User: A histidine on one of the target's helices sits among phenylalanines and prolines, beside an exposed strand. The target is CD209 antigen-like protein D from Haliotis rubra, possibly just one domain of it.

Target sequence: MLPVFTVKNLTWHDASDACQKMSADLVSFNTPEEYQFLQKHAPADTISWFWAGGYYHNTWQWVDGTTATNIQWYTGFPKHAPNDTDYRLAINNKTPERFTLYEALRTSEKPFICERPHLSA

Starting minibinder: MKTYRKTLKSPDGKKATIVVFTDDEGKVFQAELHYRDGKEQSIFRIDVDPDDPEQAIKALNMLMKEALRLLGLQ

Predicted complex (target, then binder):
Amino acid sequence: MLPVFTVKNLTWHDASDACQKMSADLVSFNTPEEYQFLQKHAPADTISWFWAGGYYHNTWQWVDGTTATNIQWYTGFPKHAPNDTDYRLAINNKTPERFTLYEALRTSEKPFICERPHLSA
Amino acid sequence: MKTYRKTLKSPDGKKATIVVFTDDEGKVFQAELHYRDGKEQSIFRIDVDPDDPEQAIKALNMLMKEALRLLGLQ
Repeated sequence: MLPVFTVKNLTWHDASDACQKMSADLVSFNTPEEYQFLQKHAPADTISWFWAGGYYHNTWQWVDGTTATNIQWYTGFPKHAPNDTDYRLAINNKTPERFTLYEALRTSEKPFICERPHLSA
Repeated sequence: MKTYRKTLKSPDGKKATIVVFTDDEGKVFQAELHYRDGKEQSIFRIDVDPDDPEQAIKALNMLMKEALRLLGLQ
């Protein structure tokens, strides 16, 4: 897996489109190893948050087609009713609670993380 | 479009390459940090307004700071 941390403020949908144009998707958190890897490599001092590929349809889902079952929520989240489709998952990149998830309006413009398939040498 | 590259290496074999992208007029519109430590790779990309050269300077400073952090040189 190859993460691309992009400093460009886009809506969730436009960020998703930007990732797809580079043959990637907004990031999905499938394993603890992936979570730890992304947290280690995320720019620590300059970017406060990122869009992730999470949306709500019956449950929280990732754009890679998997269910988001192990969400590490930022304190106080989730805040919104599950039937409110205006929210998407974003990543807090500030301490304390760095790299926990929260709900943000899909129209908010944020930096974002794309994940590309790992390239074999 | 033109690209300019500079690679930093750590003694333990980690690599960080800063790539600057310019239009045909030489205005920077994007900069990237490509990090590699064996099989671990990441990209840190910053889009900048080509009509605001101070954004390019700030982007390069951010990428250099992150390169040194990832290389363990800071």

How do they meet?

Advisor: All structures and binding outcomes here are computed, not measured. The binder's fourth strand pairs with the target's backbone at Pro3, Phe5 and Val7. That histidine, target His41, touches binder Tyr35 and Ser42, while the binder's helix lies along the loop that follows it.

User: Taking the starting design as the parent, what does Glu40Leu/Met62Gln do, in the fourth strand and helix?

Advisor: It is predicted to bind much worse. Leu40 still touches target Phe37 but cannot form the glutamate's salt bridge with target Lys40. Gln62 only grazes target Thr46, which methionine rested against, and binder Ser42 loses target His41. Either mutation could be responsible.

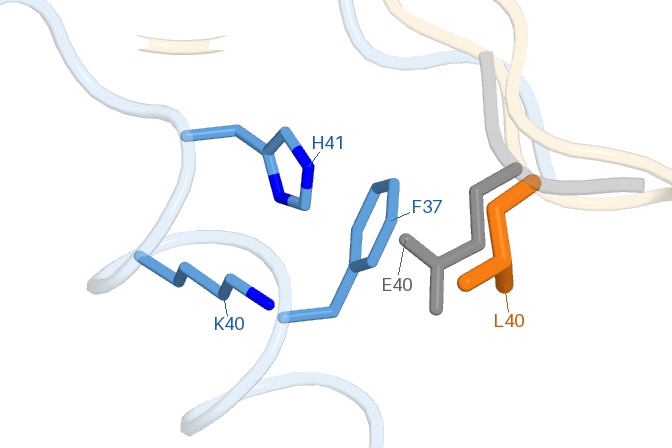
Glu40Leu is shown near target Phe37, Lys40 and His41, with the old side chain gray, the new one orange and target residues blue. Each close-up shows one of several predicted models, with close polar atoms joined by dashes; a bond that most other predictions lack is treated as absent in the text.

User: And Phe44Ala/Ile46Val, both in the fourth strand?

Advisor: The calculation strongly disfavors it and finds no reliable pose. The parent's Phe44 covers target Phe5, Val7 and Pro43, and its Ile46 meets Val7. Shrinking both probably leaves that hydrophobic patch underfilled.

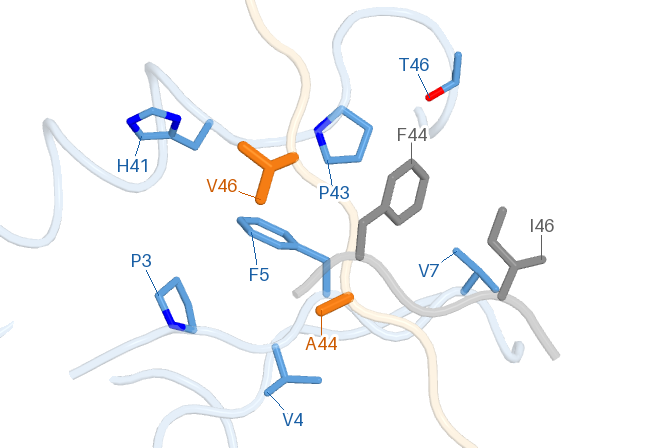
Phe44Ala/Ile46Val is shown with target Phe5, Val7 and Pro43.

User: What about Arg45Ile, between those two?

Advisor: It is predicted to be severely damaging, with an uncertain placement. The parent's Arg45 lies against target Val4, Thr6 and Met22, and its backbone hydrogen-bonds to Phe5 and Val7. No trustworthy new contacts are available to explain the loss.

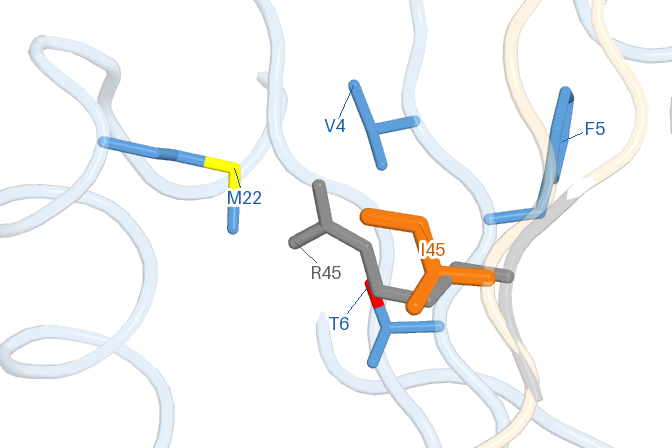
Arg45Ile is laid onto the parent's pose, near target Val4, Thr6 and Met22.

User: How does Glu40Phe/Ile43Val fare, on the same strand?

Advisor: This mutant is predicted to bind worse. Phe40 retains target Phe37 but gives up the salt bridge, and the smaller Val43 keeps the strand pairing but misses target Leu2. Binder Ser42 again loses target His41. The mutations' shares cannot be separated.

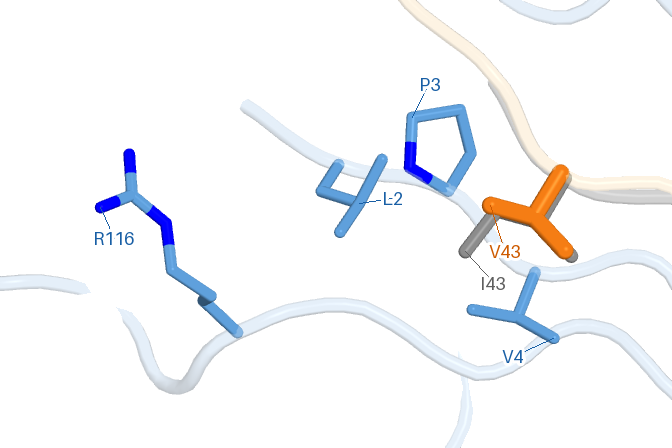
Ile43Val is shown beside target Leu2, Pro3 and Val4.

User: What about Tyr35Phe/Glu66His, in the third strand and helix?

Advisor: The calculation favors it, and it becomes the parent. Phe35 meets target His41 as tyrosine did, without the hydroxyl. His66 stays against target Pro43, while its hydrogen bond goes to the backbone of target His41 instead of Ala44. Shedding a hydroxyl or a charge may ease burial, but neither mutation is tested alone.

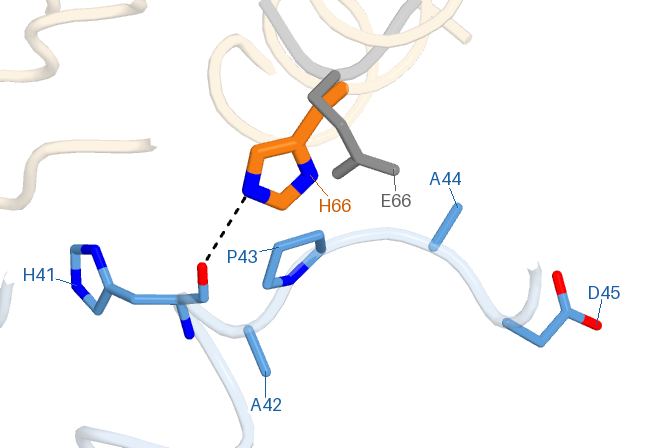
Glu66His is shown along target His41, Pro43 and Ala44.

User: And Gln41Tyr/Arg45Leu, in the fourth strand?

Advisor: Binding is predicted to be far worse. Tyr41 settles against target Leu2, which glutamine only brushed. Leu45 preserves the backbone bonds but loses target Thr6, perhaps for lack of reach, though the tyrosine could also be at fault.

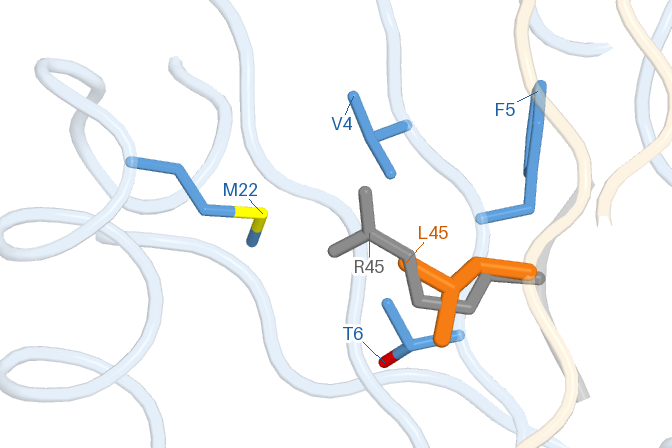
Arg45Leu is shown near target Val4, Phe5 and Thr6.

User: What does Asp23Asn do, in a binder loop?

Advisor: It is predicted to be tolerated, with essentially no change, and the parent stays. Neither residue has a lasting target contact, so this charge seems unimportant.

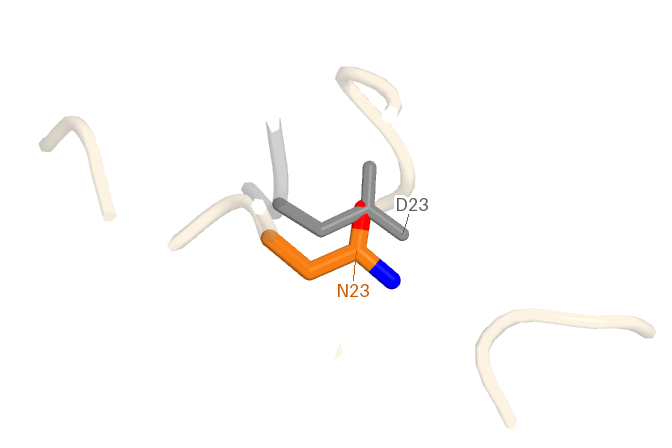
Asp23Asn is shown with no target residue near enough to draw.

User: And Phe44Leu, back in the fourth strand?

Advisor: This one is predicted to be advantageous and becomes the parent. Leucine keeps target Phe5 and Pro43 while letting go of Val7. A smaller, still hydrophobic side chain may fit more comfortably between the target's strand and loop.

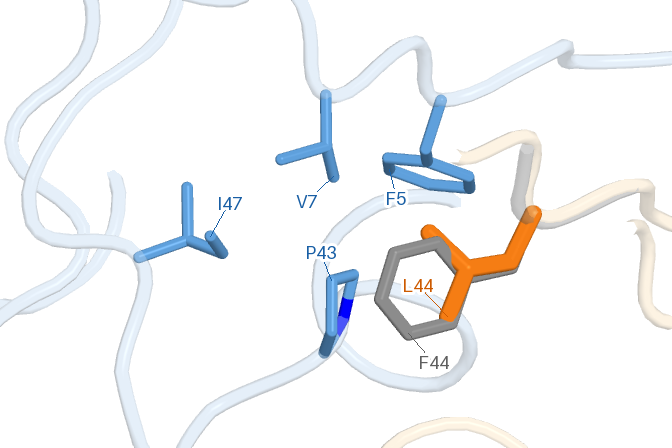
Phe44Leu is shown among target Phe5, Val7 and Pro43.

User: How does Arg45Ile fare in this parent?

Advisor: It is strongly disfavored by the calculation. Isoleucine touches target Val4 instead of Thr6, and the backbone bond to Val7 disappears. Binder Glu40 and Arg69 also lose hydrogen bonds to the target, suggesting a disturbance beyond the strand pairing.

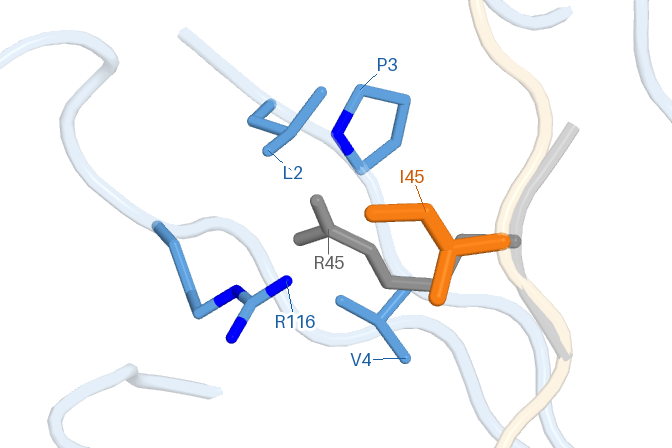
Arg45Ile is shown with the parent laid onto the new pose, near target Leu2, Pro3 and Val4.

User: What about Glu40Ala/Leu44Gln?

Advisor: The mutant is predicted to bind much worse, and its pose is unreliable. Alanine cannot reproduce Glu40's salt bridge to target Lys40 or its hydrogen bond to His41. Glutamine brings a polar group to the position facing target Phe5 and Pro43. Both are plausible costs.

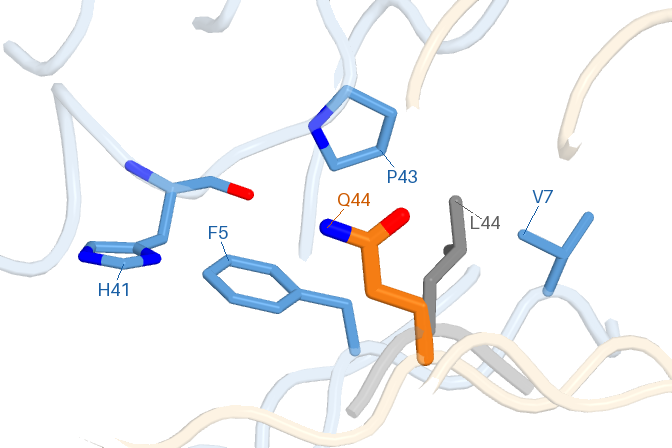
Leu44Gln is laid onto the parent's pose, near target Phe5 and Pro43.

User: And Leu44Phe/Arg45Ser?

Advisor: The calculation disfavors it. Phe44 touches target Val7 and Pro43 but not Phe5, while Ser45 keeps the backbone bonds and loses target Thr6. Restoring phenylalanine undoes an earlier gain, so serine's own effect is unclear.

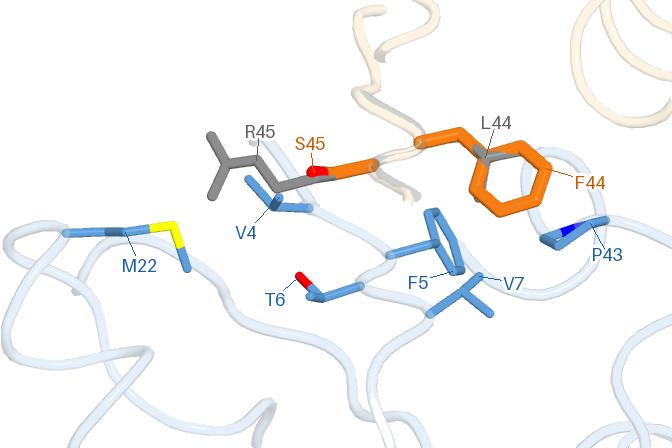
Leu44Phe/Arg45Ser is shown with target Phe5, Thr6, Val7 and Pro43.

User: What does Asp47Trp do, further along that strand?

Advisor: It is predicted to be highly damaging. The salt bridge to target Lys8 vanishes, and the binder adopts a different pose, with tryptophan against target Val4, Met22 and Cys114. The aspartate may help hold the strands in register.

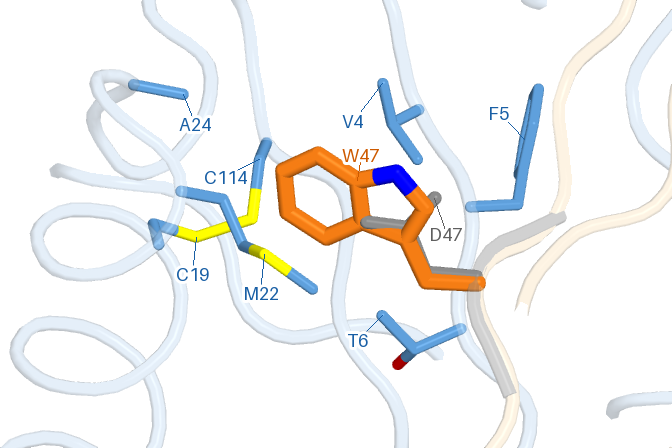
Asp47Trp is shown with the parent laid onto the new pose, near target Val4, Met22 and Cys114.

User: What about Ala31Val, in the third strand, combined as Ala31Val/Arg45Ile?

Advisor: The pair is predicted to bind about as well as the parent, which stays. Ile45 again trades target Thr6 for Val4, but now keeps its backbone bonds to both Phe5 and Val7. Val31 evidently offsets the cost of Arg45Ile, although neither it nor alanine steadily touches the target. Valine suits strands and might stabilize the binder's sheet.

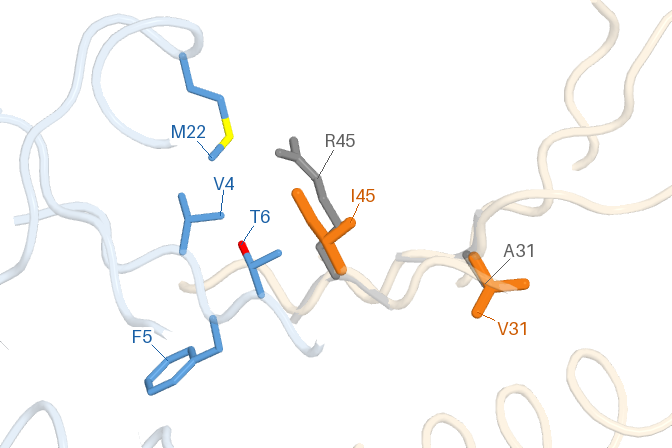
Ala31Val/Arg45Ile is shown with target Val4, Phe5 and Thr6.

User: And Glu40Ser/Ser42Ile, in the fourth strand?

Advisor: Worse binding is predicted. Ile42 adds contact with target Phe5 and Phe37, but both positions lose their hydrogen bonds to target His41, and the salt bridge to target Lys40 goes too. The added hydrophobic contact apparently fails to compensate.

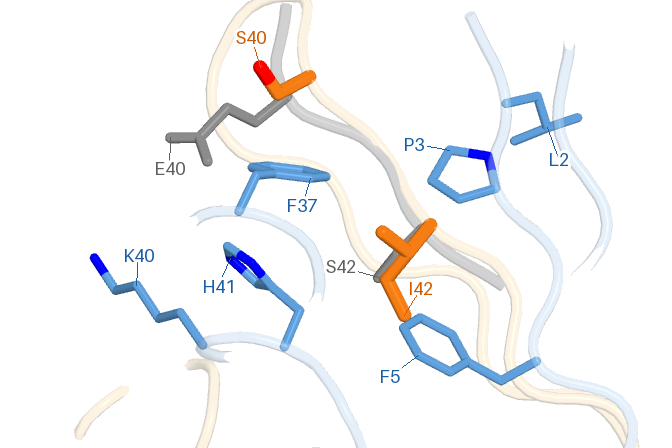
Glu40Ser/Ser42Ile is shown around target Phe37, Lys40 and His41.

User: How does Leu60Phe/Lys65Arg fare, in the helix?

Advisor: The calculation disfavors it heavily. Binder position 60 has no persistent target contact either way. Arg65, despite its charge, drops lysine's salt bridge to target Asp45, and binder Arg69 loses its bonds to the target backbone. Either mutation might unsettle the helix.

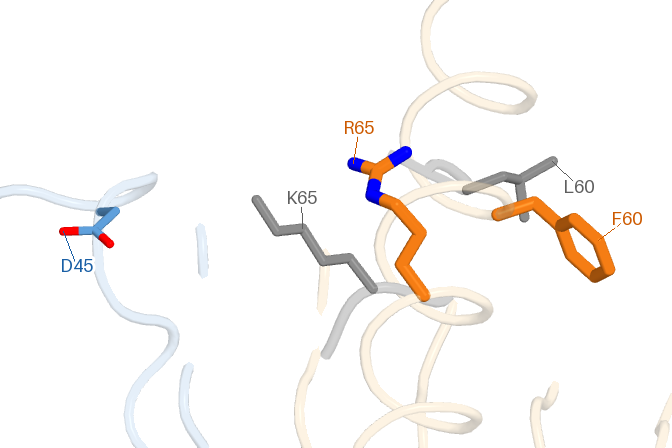
Leu60Phe/Lys65Arg is shown with target Asp45.

User: And His66Asn, also in the helix?

Advisor: It is predicted to be neutral, so the parent is kept. Asparagine still touches target Pro43 but lacks the hydrogen bond to the backbone of target His41, suggesting that bond is dispensable.

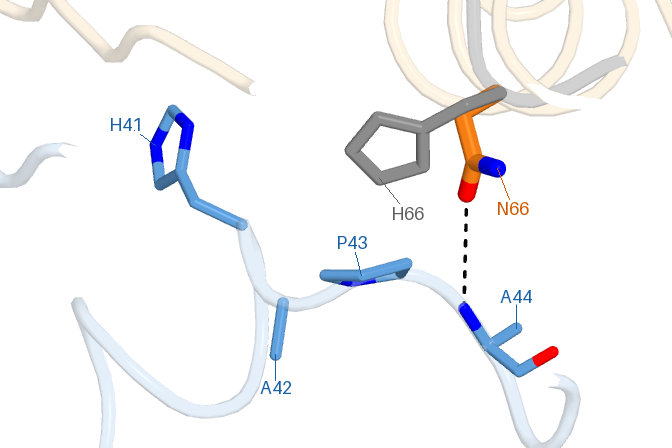
His66Asn is shown beside target His41 and Pro43.

User: What does Ile43Trp do, in the fourth strand?

Advisor: The mutant is predicted to bind far worse. Tryptophan retains target Leu2 but loses Val4 and the backbone bonds to Pro3 and Phe5. Its bulk probably pries the strands apart.

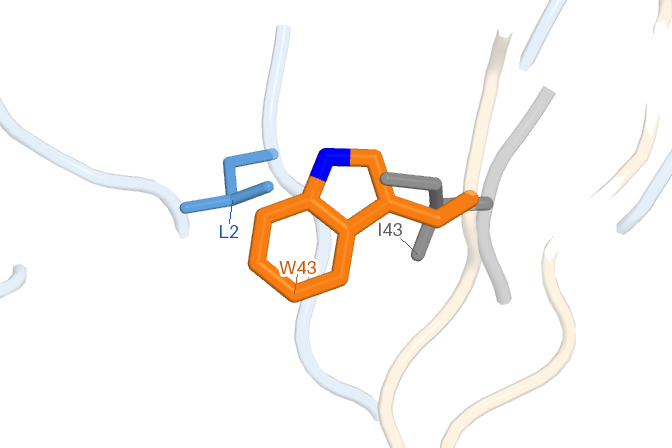
Ile43Trp is shown with the parent laid onto the new pose, beside target Leu2.

User: And its neighbor, Ser42Trp?

Advisor: That is predicted to be very damaging. Tryptophan keeps a hydrogen bond to target His41 and adds contact with Phe5 and Phe37. However, binder Phe35 and His66 lose their target contacts, as though the large ring crowds them away.

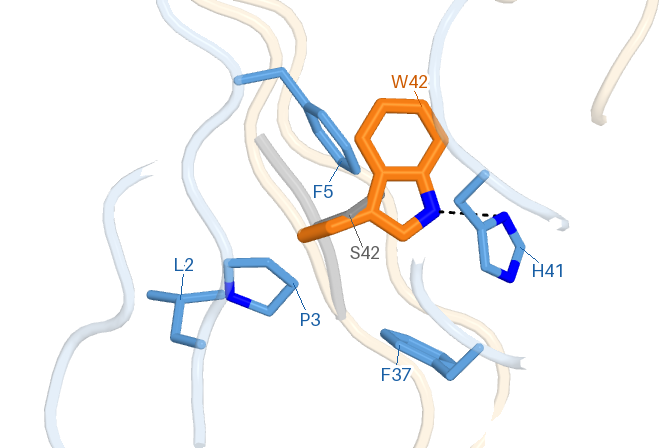
Ser42Trp is shown among target Pro3, Phe5, Phe37 and His41.

User: Which design comes out best overall?

Advisor: The one carrying Tyr35Phe/Phe44Leu/Glu66His. It is predicted to bind far better than the start, with a confidently modelled interface.

Final sequence: MKTYRKTLKSPDGKKATIVVFTDDEGKVFQAELHFRDGKEQSILRIDVDPDDPEQAIKALNMLMKHALRLLGLQ

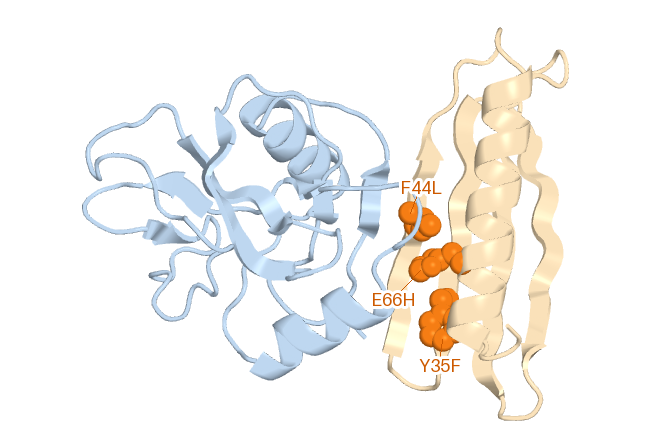
The final complex is shown with the target pale blue, the binder pale orange and side chains differing from the start as orange spheres.

User: So what does this target want from a binder?

Advisor: The predictions favor a strand paired with target Pro3, Phe5 and Val7 through binder positions 43 and 45. They favor moderate hydrophobic side chains along it: Ile43 against target Leu2 and Val4, and Leu44 against target Phe5 and Pro43, with Ile46 retained beside target Val7. Arginine is the safest choice at binder position 45, where isoleucine is tolerated only alongside Val31.

Around target His41, the favored design has a small, polar Ser42, an aromatic Phe35, and histidine or asparagine at binder position 66. It also pairs binder Glu40 with target Lys40, binder Asp47 with target Lys8, and binder Lys65 with target Asp45, while binder Arg69 bonds to the target backbone. The evidence for Glu40 and Lys65 comes only from double mutants.

The predictions argue against tryptophan at binder positions 42, 43 and 47, against trading salt bridges for hydrophobic contact and, more tentatively, against a tiny or polar side chain at binder position 44.